A phenylalanine juts from a helix of this target, a macro domain-containing protein from Ciona savignyi. Beside it lie a row of hydrophobic side chains and the open edge of a beta strand, and against them sits an 84-residue minibinder.

The target: AVLNVYKDDITEHVCDAILNASNPELNLLPGGVSGSIQTKGGKSIQKEMHEITSKQGNLFAGDAVSTLSGSLHNCQVIIHAVGPRWHENSHSQNCKYLQSCISSAMEEAEKRKLSSVAIPAISCGVFGGQPGTCVPLIVETVLDYFKQHRGSSIVQV

The starting binder: MPDKASIEIIILIDFDDDDDDDDDDDSDDDDDEDDKKDFINIMKKLKRFAKRNGGDYVFDDDNSATISFSVPDLANITIRLYNQ

This is the structural model for those sequences.
Amino acid sequence: AVLNVYKDDITEHVCDAILNASNPELNLLPGGVSGSIQTKGGKSIQKEMHEITSKQGNLFAGDAVSTLSGSLHNCQVIIHAVGPRWHENSHSQNCKYLQSCISSAMEEAEKRKLSSVAIPAISCGVFGGQPGTCVPLIVETVLDYFKQHRGSSIVQV
Amino acid sequence: MPDKASIEIIILIDFDDDDDDDDDDDSDDDDDEDDKKDFINIMKKLKRFAKRNGGDYVFDDDNSATISFSVPDLANITIRLYNQ
Repeated sequence: AVLNVYKDDITEHVCDAILNASNPELNLLPGGVSGSIQTKGGKSIQKEMHEITSKQGNLFAGDAVSTLSGSLHNCQVIIHAVGPRWHENSHSQNCKYLQSCISSAMEEAEKRKLSSVAIPAISCGVFGGQPGTCVPLIVETVLDYFKQHRGSSIVQV
Repeated sequence: MPDKASIEIIILIDFDDDDDDDDDDDSDDDDDEDDKKDFINIMKKLKRFAKRNGGDYVFDDDNSATISFSVPDLANITIRLYNQ
């Protein structure tokens, strides 16, 4: 038998939540993180995703929502973050949408009181984002998220 | 999140190689030096960002790196990059 295990498959990472690089329709598709979630997680994840769109409609670039992890036993939650498709918008707007979906995903993790999150390179690959742009922006957004929460706590006191 | 969140950012980079069959550095092994430069450039940006924000970095090997930040009283952030 041929072993086709990805060396660094985020869906095998042990953490409280894993981000999915999702489309606005919340459809798990073959390939990438989404395909691994579909294959390993079972049908309950997609069912929960469809329940979300049934109640509120499609998401937009910059949004994030969360579901339970189904048969993925290495995590509790999947956070479905909708990154921009880079050919659809200006560079500046794509950067803003990417920042927004990461911030929204962090808010989802906070709402669920999660202690750890695994983040893939959102918007890269078929969404057309360049890793040299997207990766630093994702990292910066996460750090800025915590700085803003620190600043918000100071302001409230 | 709890008082001391542990954020672990796992970034898998697949540099979808530019398909230029041009001779970048005359290498016959077809390794695209642009892929290595892109990973190195990302690492340089992140190392500078870490230094500016009081973070540390650890270089794991040729195809991976770990960068960590401590946000006092809020979080420890670990970023793991993998060059596929």

Every structure and outcome here is a computer prediction, and none has been measured.

That phenylalanine is the target's Phe146, on the same helix as Val135, Val139, Val142 and Leu143. The binder covers this face with its helix and parts of its sheet, while its first strand pairs with the target's Val117 and Ile119. Each step makes one or more swaps in the template, the best design so far. Swapped residues always belong to the binder, and the residues they touch to the target.

The first step changes Ile7 to Phe in the first strand, where isoleucine rests on the target's Met106 and Phe146. Predicted binding is about the same, so the template stays. The ring adds contacts from Leu114 to Val117, but the binder shifts and its Ile11 leaves Ala121 and Val135, so gains and losses may cancel.

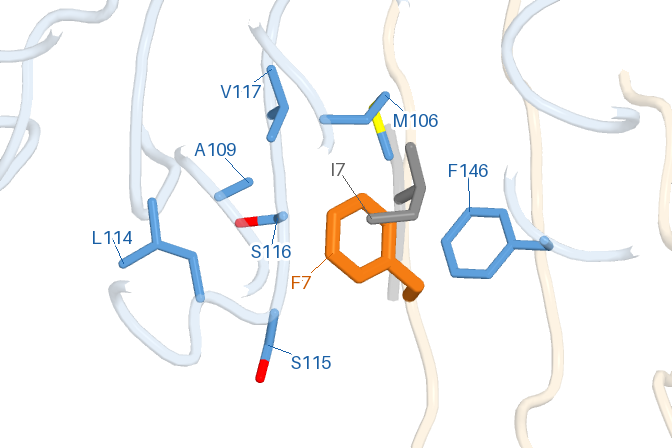
Ile7 to Phe, with the old side chain gray, the new one orange and target residues, including Met106 and Phe146, blue. In every panel, a dashed line is a polar contact in that particular model; only those that persist from model to model count as bonds in the text.

Step two pairs Pro2 to Gln, in a loop grazing Ser115, with Ile77 to Phe, on the fourth strand against Val142, Leu143 and Phe146. The predicted effect is negative. No reliable placement of the binder emerges; perhaps a ring is too bulky at position 77, though the swaps are not separated.

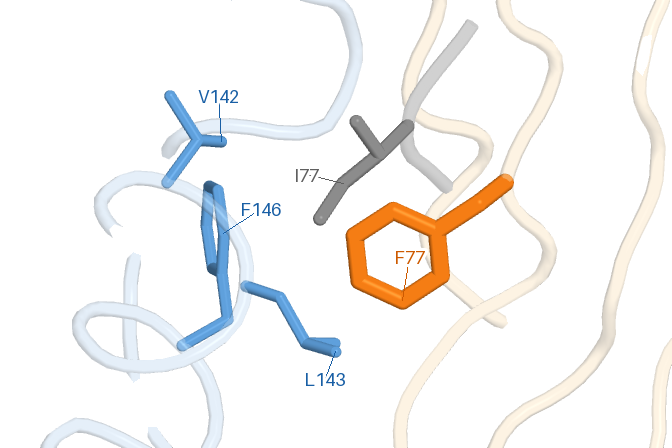
Ile77 to Phe beside the target's Val142, Leu143 and Phe146.

Step three combines Ala5 to Arg, Ile9 to Val, Leu12 to Phe and Leu81 to Val. Ala5, in a loop, skims Ser115, and Leu81 skims Val135; on the first strand, Ile9 meets Ile119 and Val142, and Leu12 meets Asp8. The modelled interface improves, and this becomes the template.

Arg5 forms a salt bridge with Glu110 and a hydrogen bond to the backbone of Leu114. Phe12 lies on the target's Ile10 and His13, its backbone pairing with Ile119 and Ala121, while both valines keep their predecessors' contacts. The binder shifts and gains further backbone bonds. Longer strand pairing and the charge pair probably help, but no single swap can take the credit.

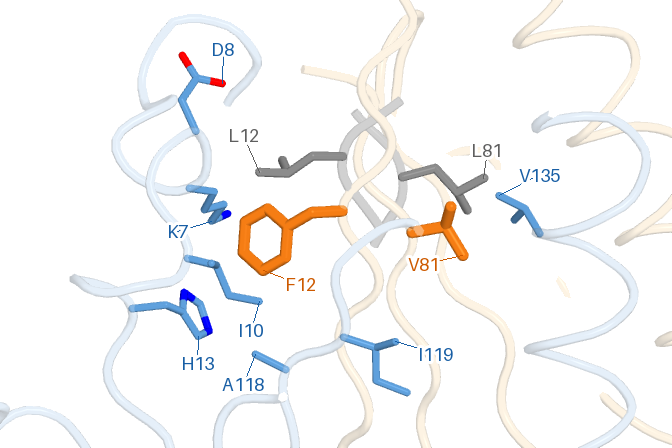
Leu12 to Phe and Leu81 to Val, with the target's Asp8, Ile10, His13 and Val135.

Next come Arg5 to His, Glu8 to Gln, Ile10 to Val and Asn63 to Lys. Arg5 holds the salt bridge, the binder's Glu8 and Ile10 pair with the target strand, and Asn63 has no steady partner. This set is predicted to impair binding. The backbone pairing survives, but His5 loses touch with the target, plausibly because a short, mostly neutral histidine cannot replace arginine at Glu110.

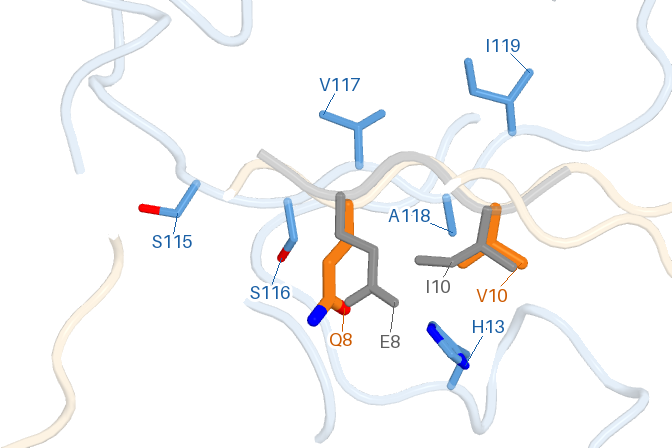
Ile10 to Val and Glu8 to Gln along the target's Ser115 to Ile119.

Step five changes only Ile79 to Arg, where the fourth strand leans on Val139. The result is computed to be strongly unfavorable, with no dependable bound arrangement. The likely cost is forcing a charge onto a hydrophobic surface.

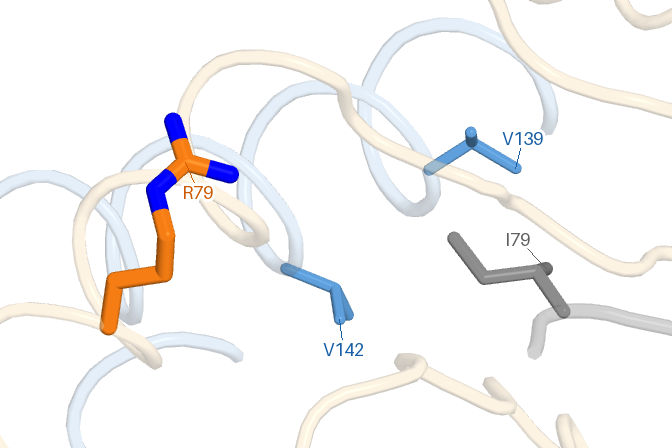
Ile79 to Arg, overlaid on the earlier pose, near the target's Val139 and Val142.

Step six tries Ile7 to Met; in this template the isoleucine touches Phe146. The predicted effect is neutral, and the swap is not kept. Methionine also reaches Met106 and Ser115, but the binder's Gln84 releases the target's Asp8, possibly offsetting the gain.

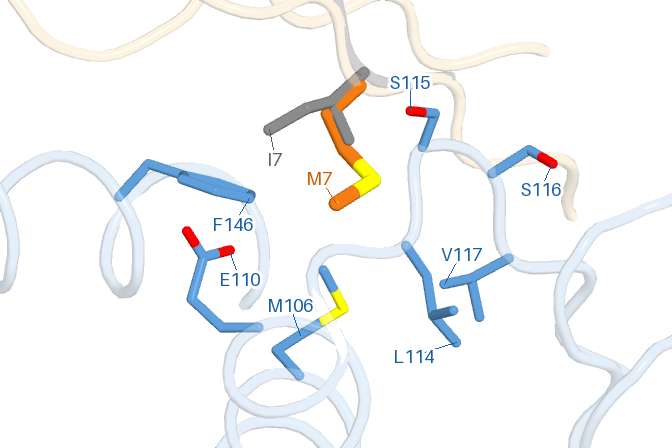
Ile7 to Met among the target's Met106, Ser115 and Phe146.

Step seven brings Ile10 to Val, Ile42 to Leu, Asn63 to Thr and Phe69 to Arg. The binder's Ile10 rests on His13, its helical Ile42 covers Pro131, Gly132, Val135 and Pro136, Asn63 is free, and Phe69 reaches Leu143 from the third strand. The modelled interface deteriorates, and the binder's position becomes uncertain. A charge beside Leu143 is one suspect among several changes.

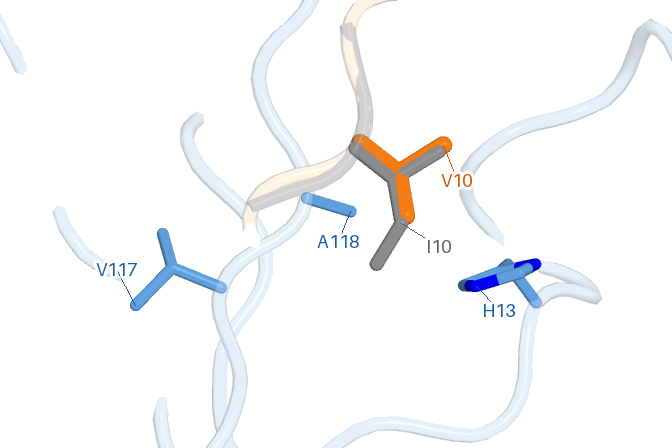
Ile10 to Val beside the target's His13, Val117 and Ala118.

Step eight swaps Ile77 to Leu, where the isoleucine now contacts only Phe146. The predicted effect is large and positive, and Leu77 joins the template. It touches both Leu143 and Phe146, while the binder's Ile79 gains Val142 and Phe12 gains Ala118. Moving the branch one carbon outward probably lets a side chain of the same size fit the target helix more closely.

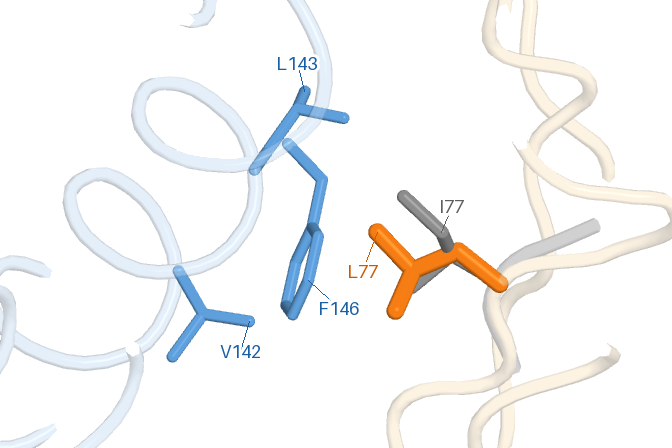
Ile77 to Leu against the target's Val142, Leu143 and Phe146.

Step nine makes Ile10 to Tyr, Phe12 to Pro, Leu77 to Asn and Tyr82 to Met. The first two residues pair with the target strand, Leu77 covers Leu143 and Phe146, and Tyr82 has no lasting contact. Together they are predicted to impair binding severely, and no convincing complex forms. Proline lacks the backbone NH used in strand pairing, and asparagine is polar for so oily a patch; either could contribute.

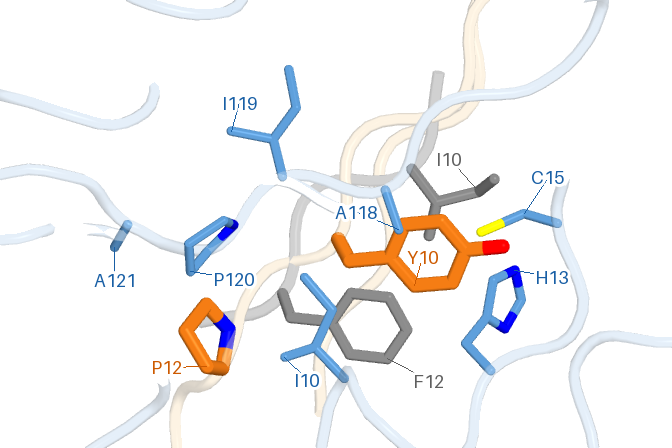
Ile10 to Tyr and Phe12 to Pro, overlaid on the earlier pose, near the target's Ile10, His13 and Ile119.

Step ten couples Phe12 to Pro with Asp17 to Pro. Besides pairing its backbone, Phe12 covers the target's Ile10, His13 and Ala118, while Asp17 touches Gly125 from a loop. The pair is computed to be unfavorable. Pro12 only brushes the target, Pro17 lets go, and the binder's Val9 and Ile11 lose contacts with the target helix. Fraying at this end of the paired strand seems a likely cause.

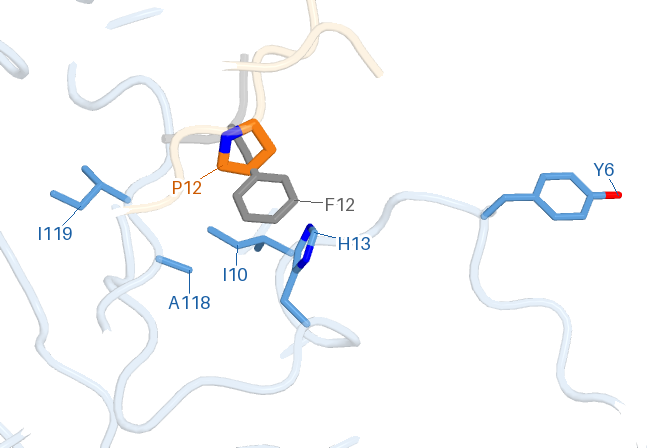
Phe12 to Pro beside the target's Ile10, His13, Ala118 and Ile119.

Step eleven revisits Ile7 to Met, at Phe146, together with Asn83 to Arg, a fourth-strand position without a steady partner. This is predicted to improve binding, and both swaps enter the template. Met7 touches Ser115 as well as Phe146, while Arg83 finds no stable contact. The contacts do not explain the gain well, and methionine alone was neutral in an earlier template.

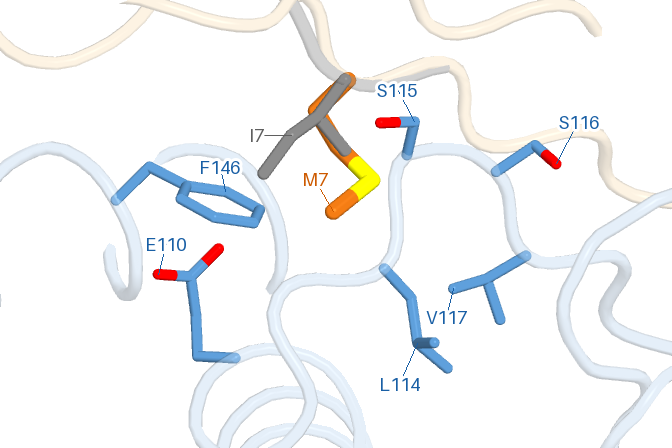
Ile7 to Met with the target's Ser115, Val117 and Phe146.

Step twelve involves Ile13 to Leu, Leu46 to Gln, Phe69 to Tyr and Leu74 to Gly. The old residues touch Val135, Val139, Leu143 and Phe146, respectively. The modelled interface deteriorates sharply. Gln46 hydrogen-bonds to Glu140 from the binder's helix, but the binder shifts, Tyr69 leaves Leu143, and both Gly74 and the binder's Met7 lose Phe146. The new polar contacts apparently cannot repay the lost hydrophobic cover.

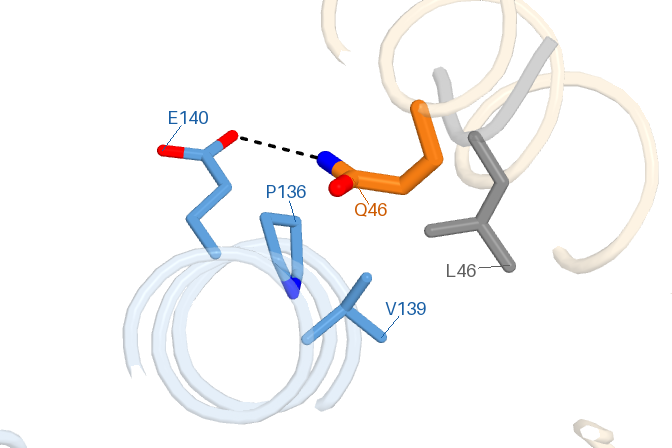
Leu46 to Gln near the target's Pro136, Val139 and Glu140.

In step thirteen the swaps are Ile42 to His, Ile79 to Val, Arg80 to Leu and Tyr82 to Phe. Ile42 sits on Pro131, Gly132 and Val135, Ile79 on Val139 and Val142, and Tyr82 on Tyr6; Arg80 is unengaged. The predicted effect is strongly negative. His42 bonds to the backbone of Gly132 but leaves Val135, Val79 and Phe82 hardly reach the target, and the binder's Arg5 loses its salt bridge. These scattered losses probably add up.

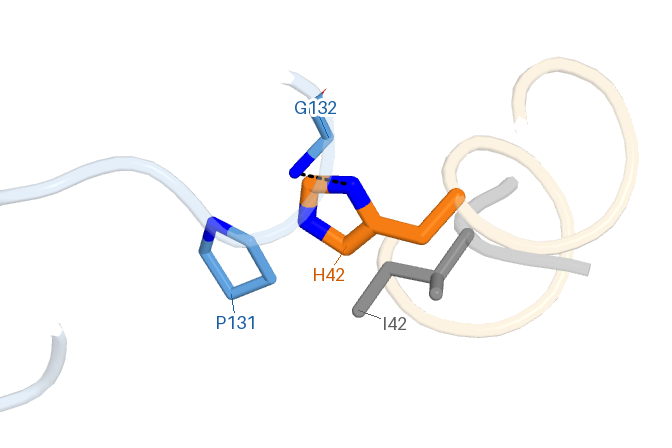
Ile42 to His by the target's Pro131 and Gly132, with the old binder overlaid on the new pose.

Step fourteen takes Ile42 to Leu, at the start of the target helix around Gly132, and Leu74 to Gly, in the loop over Phe146. These swaps are computed to be unfavorable. Leu42 keeps Val135 but trades Pro131 and Gly132 for Pro136, and Gly74 has no side chain to offer Phe146. Either loss of packing could be responsible.

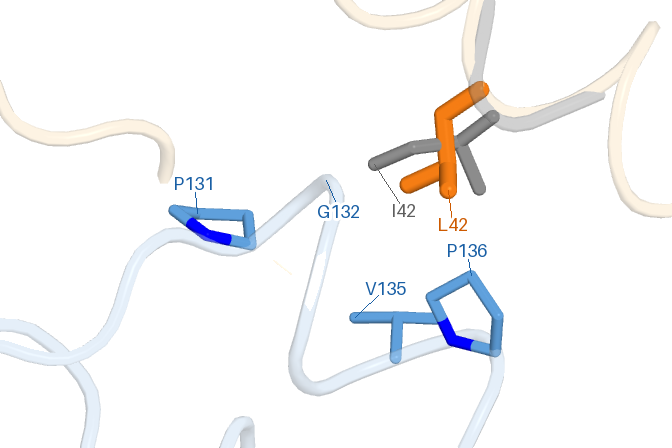
Ile42 to Leu with the target's Pro131, Gly132, Val135 and Pro136.

Step fifteen changes Met1 to Asn at the binder's tip, which has no steady hold on the target. Predicted binding is essentially unchanged, and the template stands. Asparagine finds no partner either, which presumably explains it.

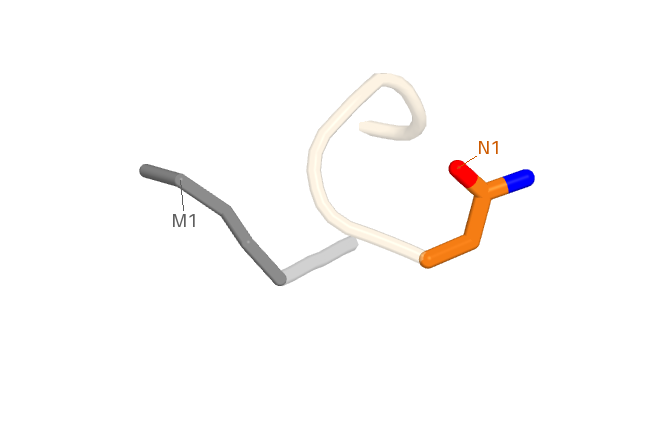
Met1 to Asn, with the old binder overlaid on the new pose and no target residue close enough to draw.

Step sixteen makes Asp32 to Glu in the helix and Asn76 to Arg in the fourth strand, neither in lasting contact with the target. The modelled interface holds level, so neither is kept. Both new side chains stay unengaged, and an added touch between the binder's Leu77 and Val142 brings no evident benefit.

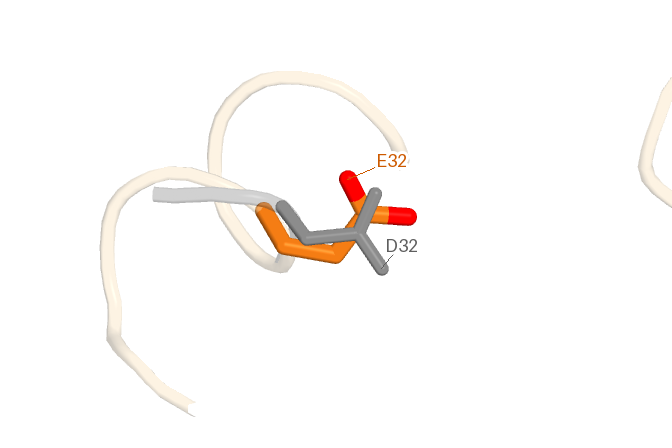
Asp32 to Glu, with no target residue near enough to show.

Step seventeen combines Arg5 to Phe, Ser6 to Thr, Ile42 to Leu and Leu74 to Ile. Arg5 bonds to Glu110 and Leu114, Ser6 grazes Ser115, Ile42 covers Pro131, Gly132 and Val135, and Leu74 meets Phe146. The set is predicted to impair binding greatly. Phe5 turns to Phe146, Leu42 slides toward Pro136, and Ile74 moves to Arg150, while Thr6 changes little. Losing the salt bridge plausibly matters, alongside the altered packing.

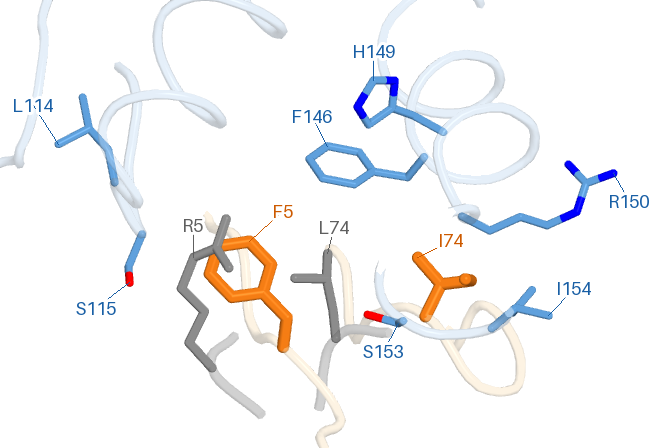
Arg5 to Phe and Leu74 to Ile near the target's Leu114, Ser115, Phe146 and Arg150.

The best design overall is the template from step eleven, predicted to bind far better than the start. It carries Ala5 to Arg, Ile7 to Met, Ile9 to Val, Leu12 to Phe, Ile77 to Leu, Leu81 to Val and Asn83 to Arg.

Its sequence: MPDKRSMEVIIFIDFDDDDDDDDDDDSDDDDDEDDKKDFINIMKKLKRFAKRNGGDYVFDDDNSATISFSVPDLANLTIRVYRQ

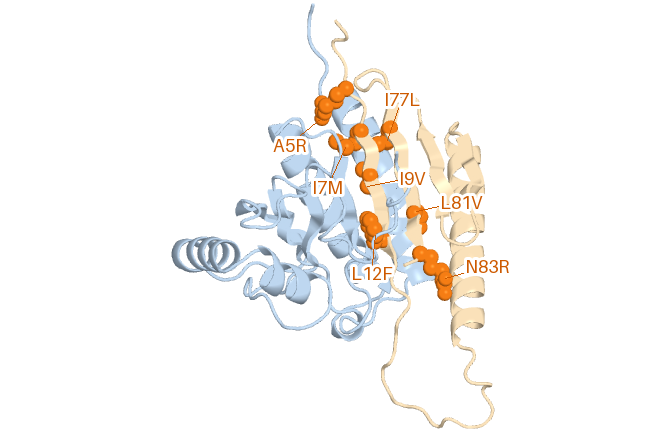
The final complex, with the target pale blue, the binder pale orange and the changed side chains as orange spheres.

Against this target, the predictions favor a binder that extends the target's sheet and covers its hydrophobic helix. Binder positions 8, 10 and 12 pair their backbones with the target from Ser115 to Ala121. The favored design has arginine at 5, reaching the target's Glu110, and phenylalanine at 12, over its Ile10 and His13, although neither was tested alone.

On the helix, the clearest preferences are leucine at binder position 77, against the target's Leu143 and Phe146, and a hydrophobic residue such as isoleucine at 79, against Val139 and Val142. The binder's Ile42, Leu46, Phe49, Phe69 and Leu74 complete that cover, and position 7 tolerates several large nonpolar side chains. The predictions argue most directly against arginine at 79. With less certainty, since these came in combinations, they also disfavor proline at 12, a ring or polar group at 77, more polar residues at 46 and 69, glycine at 74, and replacing Arg5 or Ile42.